Side-chain changes in a minibinder against a DUF4248 domain-containing protein

The target is a DUF4248 domain-containing protein from Bacteroidaceae.

Target sequence: MKTITYTRRSLACQYFPDAEPEQAVRRLTSWIRRCRPLYAELTRGGTPFDKRRYLTVREARLIMEYLGEP

Starting binder sequence: GEAELRRMRRRLRRMLRMIPPYIAFLRAELHRARVEGDPGDPRVIAAIADIQAFIAHLQRQYRKARRLLAEVRRRLRRYQQ

Structure prediction before any mutation:
Amino acid sequence: MKTITYTRRSLACQYFPDAEPEQAVRRLTSWIRRCRPLYAELTRGGTPFDKRRYLTVREARLIMEYLGEP
Amino acid sequence: GEAELRRMRRRLRRMLRMIPPYIAFLRAELHRARVEGDPGDPRVIAAIADIQAFIAHLQRQYRKARRLLAEVRRRLRRYQQ
């Protein structure tokens, strides 16, 4: 795969640019878990969100629809 | 163009409908954490701060969406006559 996609880490750092990367990932994951409709949609394929390293463009856009732009 | 502005209007209206009940949900979670949590537990303190930060973020997004929707509506009126 040669297509550039988001990772959970890269998107989290955009939401929390002043935080350490691990902290940013934990915070974004926490926000997503609290948003039950978003979490349900992201995990529809069976893989828990906290186990995913890569996000498709669709998934990143879905996060931004619920949480707003970083 | 007009079609793009109509798509933006629909998206912004959806956001404005979704955010208030979600903030209400988060406020209920915040209340529960304060009532049921051990106030000296660092994990409880961190959870409260996280929920508060999330509510503040959503409030900022709500205000932004209101401003953008007003601008989009203004621009769309120019197509009507």

All structures and binding effects described here are computed predictions, and none has been measured experimentally.

1. D50L is predicted to be strongly deleterious relative to the starting design. D50, on binder helix 2, hydrogen-bonds to target S30 and W31 and forms a salt bridge with target R34. Leucine can do neither, which probably explains why this candidate has no reliably modelled binding mode.

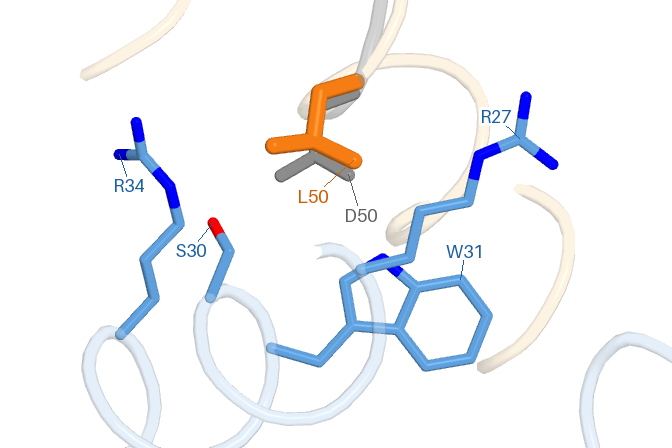
D50L beside target R27, S30, W31 and R34, with the old side chain in gray, the new one in orange and target residues in blue. In every panel, a dashed line is a polar contact in that particular model; the text follows the consensus of the predictions, so the two can differ.

2. With L58V, computed binding goes down sharply. L58 on binder helix 2 only grazes target Y66, yet the candidate cannot be placed with confidence. That marginal contact does not explain the loss, although a shorter, β-branched residue may support the helix less well.

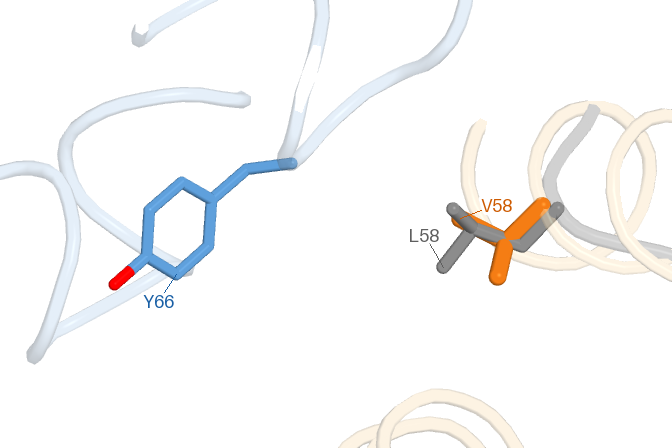
L58V near target Y66, with the candidate laid onto the earlier design's pose.

3. A47D is predicted to be neutral and is not kept. On binder helix 2, aspartate turns a glancing contact with target R34 into a salt bridge. That arginine already pairs with binder E29 and D50, so another carboxylate may have little to add.

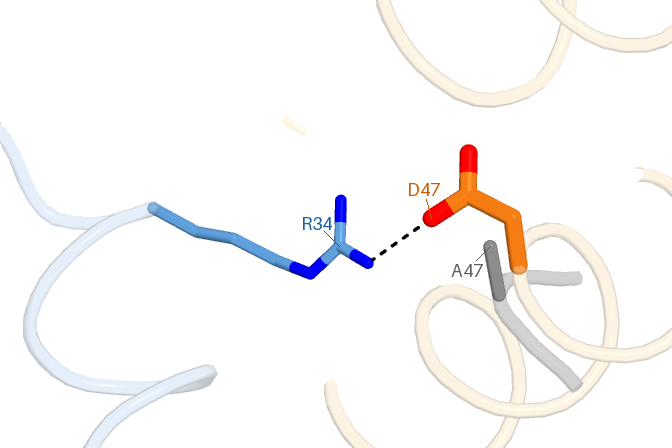
A47D and target R34.

4. The modelled interface deteriorates severely with D50W. No dependable complex emerges once the aspartate that bonds to target S30, W31 and R34 is replaced. Tryptophan fares like the much smaller leucine, suggesting that nonpolar surface cannot substitute for these polar interactions.

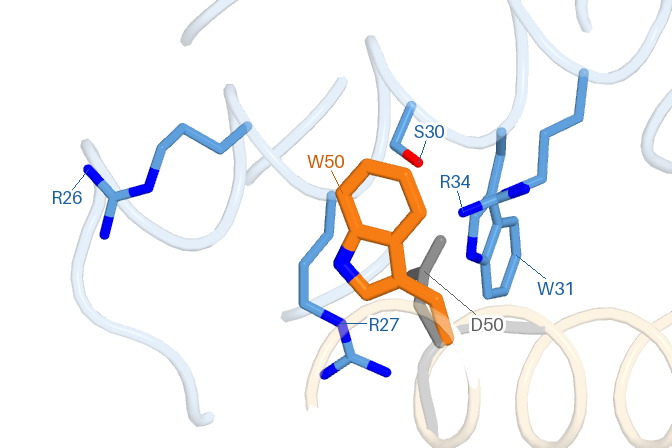
D50W superimposed on the earlier design's pose, near target R26, R27, S30, W31 and R34.

5. A47W makes computed binding go down steeply. The binder's alanine lies just within reach of target R34, and with tryptophan the binding mode becomes uncertain. Since aspartate is tolerated here, the bulk of the indole is a plausible cause.

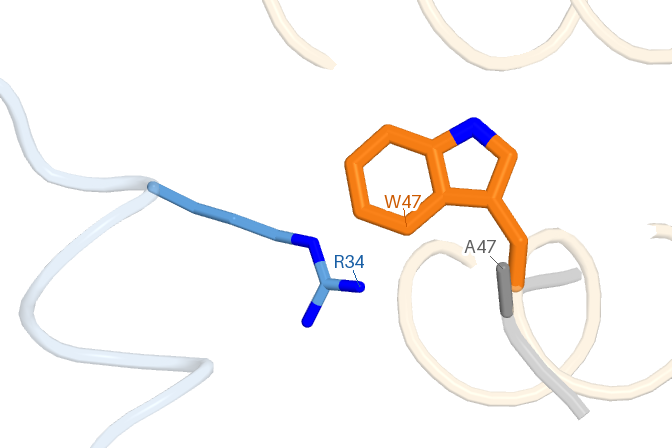
A47W beside target R34.

6. With A53D, the modelled interface improves. A53 on binder helix 2 only brushes target R27 and W31, whereas aspartate forms a salt bridge with R27. Unlike A47D, this change engages an arginine that has no acidic partner on the binder, which may account for the gain. The candidate becomes the best design so far, and A53D is carried forward.

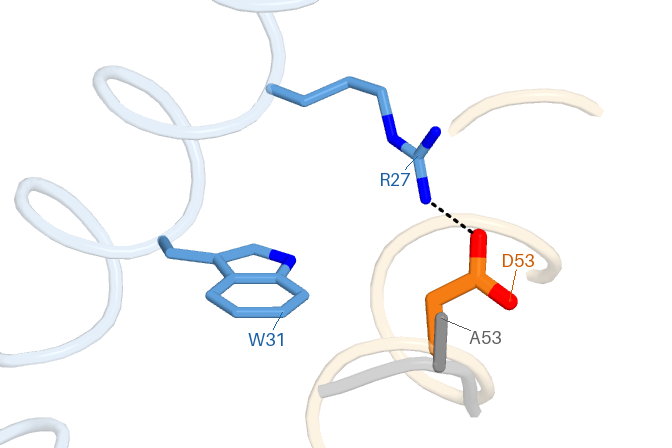
A53D with target R27 and W31.

7. M18Y + D50L + I51Q is predicted to be highly deleterious against the best design so far. Beforehand, M18 on binder helix 1 rests against target Y66, I51 on helix 2 lies against target R34, and D50 bonds to target S30, W31 and R34. Afterwards, no arrangement is trustworthy. D50L is very damaging alone and could suffice, so the other changes cannot be judged.

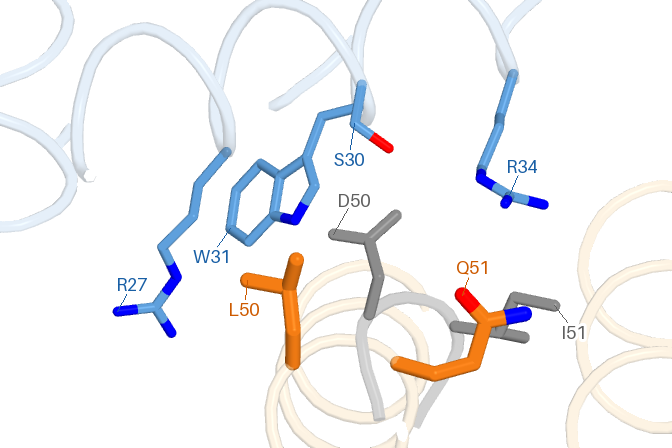
D50L and I51Q near target R27, S30, W31 and R34.

8. M15R leaves computed binding essentially unchanged. The methionine, on binder helix 1, skims target E65 and G68, while arginine donates a hydrogen bond to the backbone of target M64. The bond may only repay the cost of ordering a flexible side chain, and the candidate is set aside.

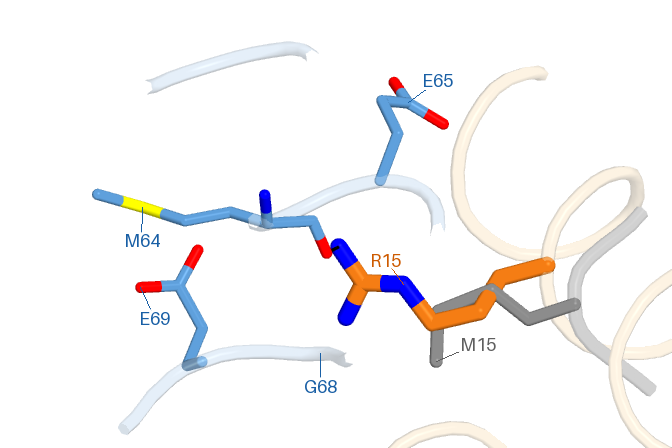
M15R with target M64, E65, G68 and E69.

9. The modelled interface deteriorates with F54M. F54 on binder helix 2 nestles against target W31, R34 and L67. Methionine keeps W31 and R34 but loses L67, which binder L58 now contacts instead. A flat aromatic ring seems to fill this site better than a flexible chain, and F54 stays.

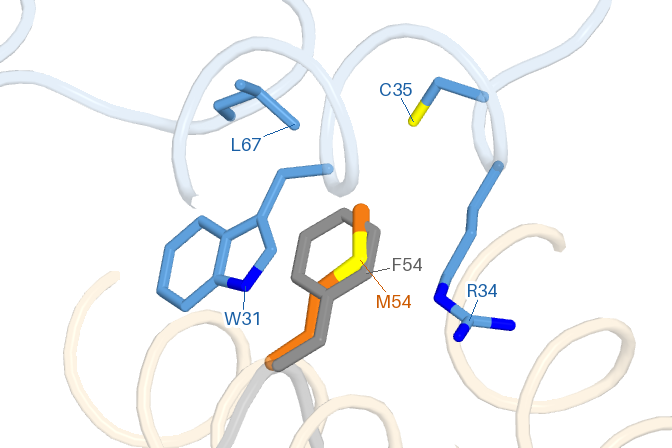
F54M among target W31, R34, C35 and L67.

10. F25I is predicted to be neutral and is not adopted. F25 on binder helix 1 makes only faint contact with target R34, and isoleucine makes no persistent contact at all. The ring appears to contribute little to the interface.

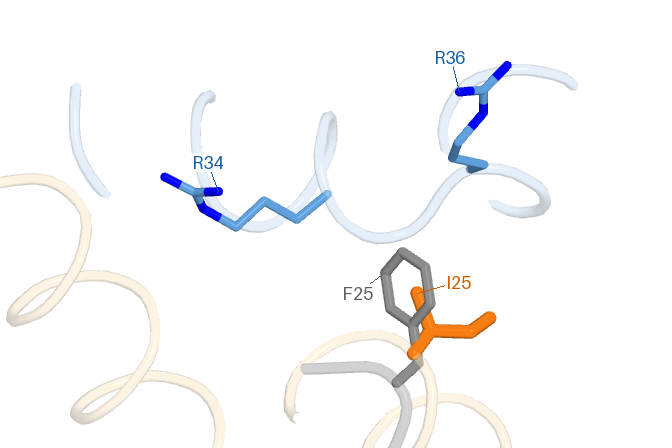
F25I near target R34 and R36.

11. With M15R + F25D + L58F, computed binding goes up greatly. All of the replaced binder residues meet the target only lightly. Now R15 hydrogen-bonds to the backbone of target E65 and Y66, F58 sits against target L67, and D25 has no lasting target contact. Elsewhere, binder Y22 shifts its packing from target C35 to Y66, binder M18 leaves Y66, and binder F54 gains C35.

Arginine suits the exposed carbonyls at the end of a target helix, and phenylalanine offers more nonpolar surface than leucine. However, M15R alone is neutral and the other changes are not tested singly, so none can take the credit. All three are carried forward in the new best design so far.

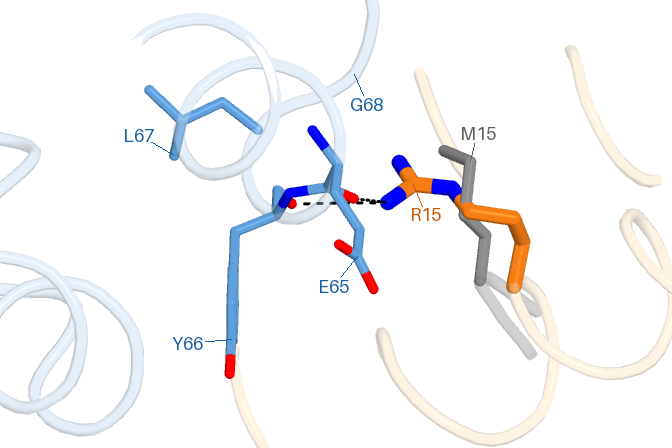
M15R with target E65, Y66, L67 and G68.

12. R78Q leaves the modelled interface about the same. Neither residue at this position on binder helix 2 is in regular contact with the target, which fits the lack of effect. R78 is retained.

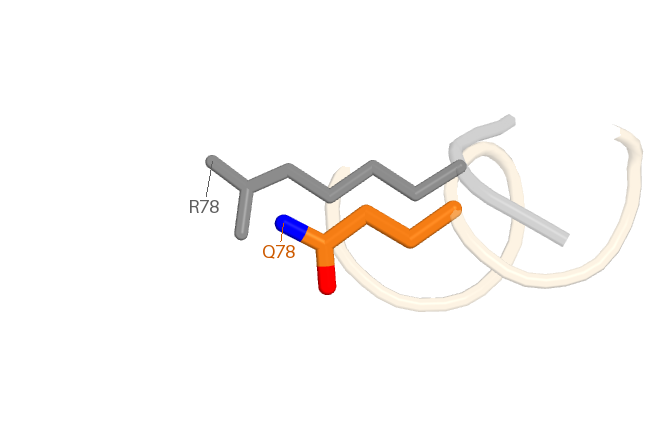
R78Q, with no target residue close enough to be drawn.

13. A47W, now made in the best design so far, is predicted to be strongly deleterious. Binder W47 only brushes target R34, as alanine does, so the contacts do not explain the loss. The same result in two backgrounds suggests that the position tolerates bulk poorly.

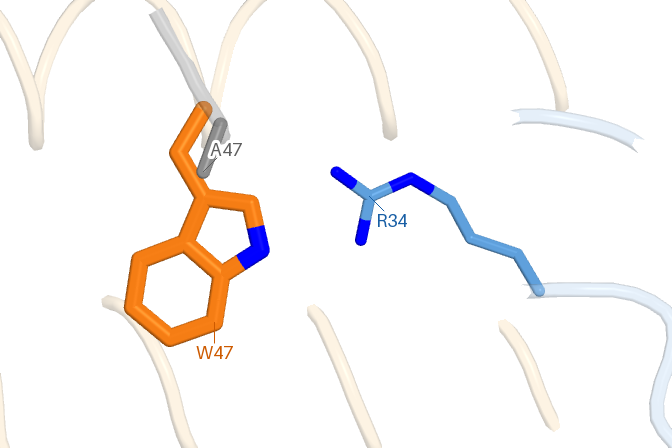
A47W next to target R34.

14. Computed binding goes down sharply with D50Q + I51Y + F54W. The original binder residues all meet target R34, through a salt bridge from D50 and packing from I51 and F54, and their replacements yield no credible complex. Lost charge and added bulk are both plausible causes, but this candidate cannot separate them.

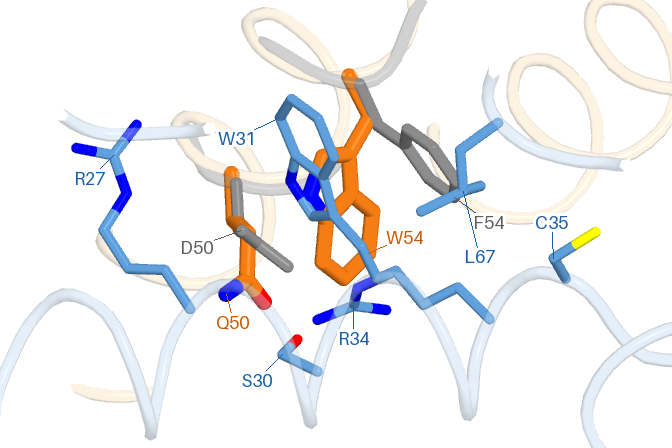
F54W and D50Q laid onto the earlier design's pose, with target R27, S30, W31, R34, C35 and L67.

15. With F54W alone, the modelled interface deteriorates severely. The binder's phenylalanine fits against target W31, R34, C35 and L67, whereas tryptophan leaves the binder without a well-defined placement. Aromatic character is apparently not enough, and the larger ring system may not fit.

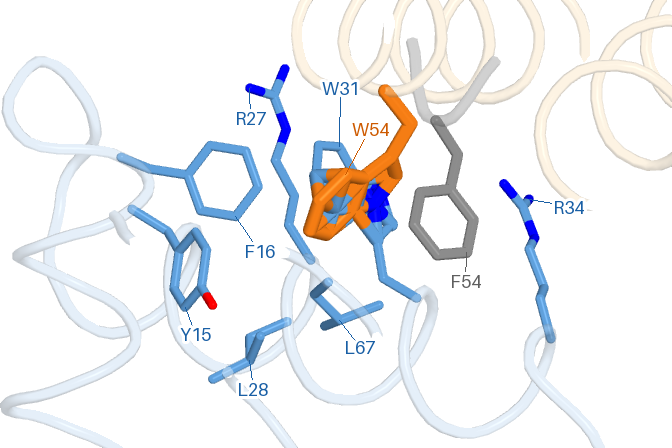
F54W among target residues including Y15, W31, R34 and L67.

16. D50R is predicted to be highly deleterious. The binder carboxylate that links target S30, W31 and R34 gives way to a positive group, and the complex can no longer be modelled reliably. Repulsion from R34 may contribute, but loss of the carboxylate is what every change at this position shares.

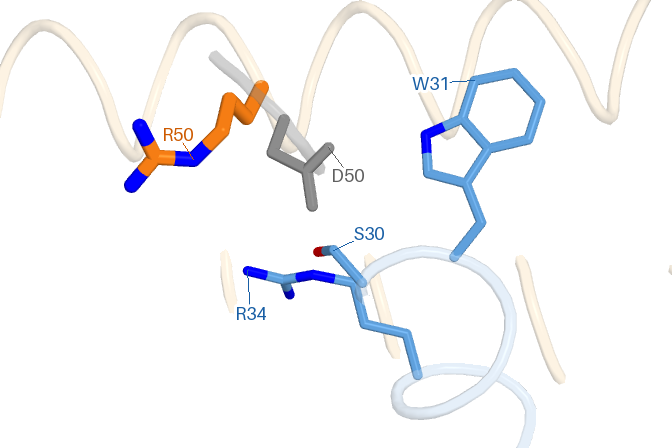
D50R with target S30, W31 and R34.

17. E29K makes computed binding go down. E29 on binder helix 1 lies along target R34 and forms a salt bridge with it, while lysine scarcely reaches it. The charge reversal probably trades attraction for repulsion, though the cost is smaller than at binder position 50. E29 stays.

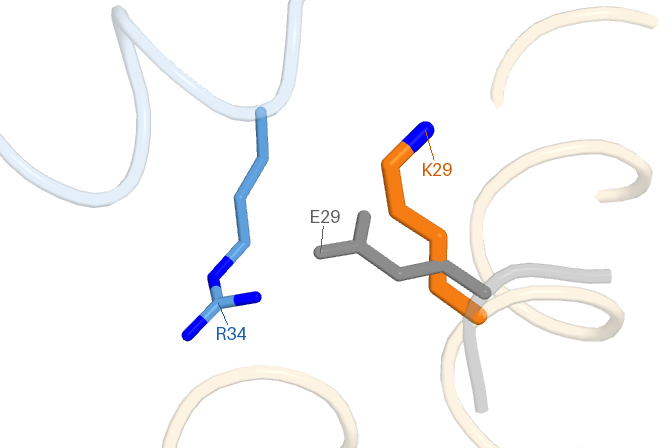
E29K and target R34.

18. The modelled interface deteriorates with F54V. Valine still meets target W31 and R34 but no longer reaches C35 or L67. Binder D50 loses its hydrogen bond to target W31 and its salt bridge with R34, and binder H57 loses its packing against target Y15. Binder D53 gains packing and a hydrogen bond with target W31, apparently too little to compensate. The phenyl ring, which is retained, may therefore also help to hold neighbouring contacts in register.

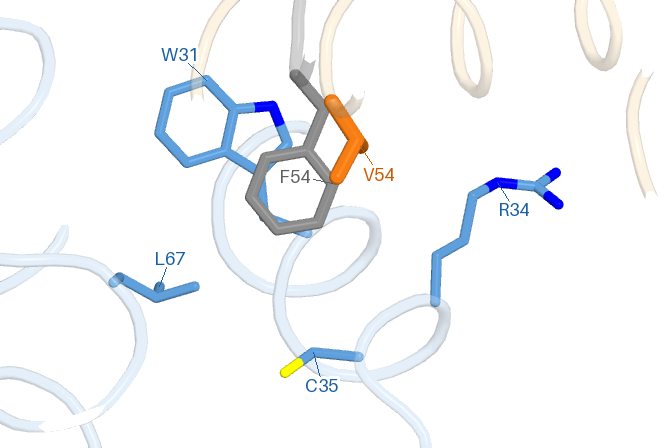
F54V among target W31, R34, C35 and L67.

19. P21V is predicted to be beneficial. Neither residue at this position on binder helix 1 makes sustained contact with the target, and binder F58 loses its packing against target L67, so the contacts do not account for the gain. Proline lacks a backbone amide hydrogen, and replacing it may give a more regular helix. The change is kept.

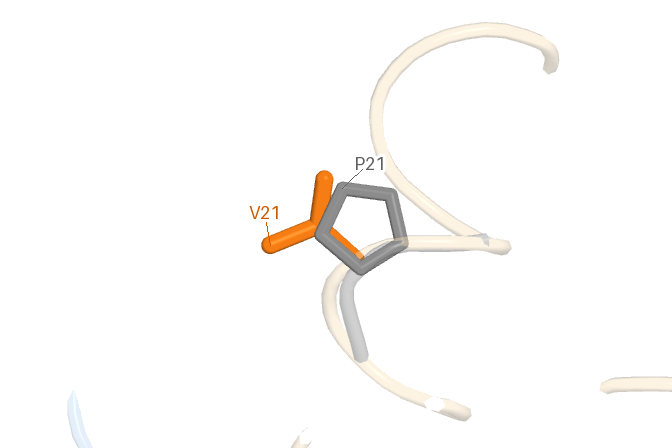
P21V, with no target residue near enough to be shown.

The best design overall is candidate 19, which carries M15R + P21V + F25D + A53D + L58F. Its computed binding is far above that of the starting design, and its interface is modelled with confidence.

Final binder sequence: GEAELRRMRRRLRRRLRMIPVYIADLRAELHRARVEGDPGDPRVIAAIADIQDFIAHFQRQYRKARRLLAEVRRRLRRYQQ

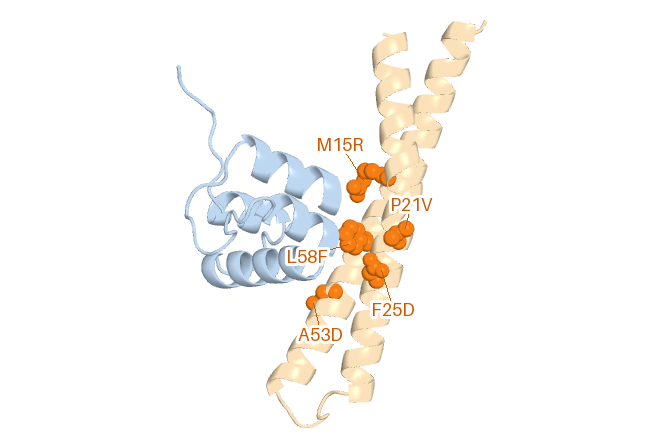
The whole final complex, with the target in pale blue, the binder in pale orange and side chains that differ from the start as orange spheres.

The predictions favor a binder that surrounds target R34 with both acidic and nonpolar side chains. Binder D50 and E29 supply the salt bridges, with D50 also hydrogen-bonding to target S30 and W31, while binder L26 and I51 flank the arginine. At binder position 54, phenylalanine is preferred over methionine, valine and especially tryptophan, and it spans target W31, R34, C35 and L67. An aspartate at binder position 53 adds a favorable pairing with target R27.

Around this centre, binder Y22 lies against target P37 and Y66, binder H57 meets target Y15, W31 and the backbone of L67, and binder Q61 rests on target G68, although no alternatives are tested at these positions. Binder R15, which bonds to the backbone of target E65 and Y66, is favored only as part of a set with D25 and F58. Within binder helix 1, valine is preferred to proline at position 21.

The predictions disfavor removing the binder's carboxylate at position 50, reversing the charge at 29, placing tryptophan at 47 or 54, and shortening 58 to valine. A further acid at binder position 47, beside the already paired target R34, brings no predicted gain.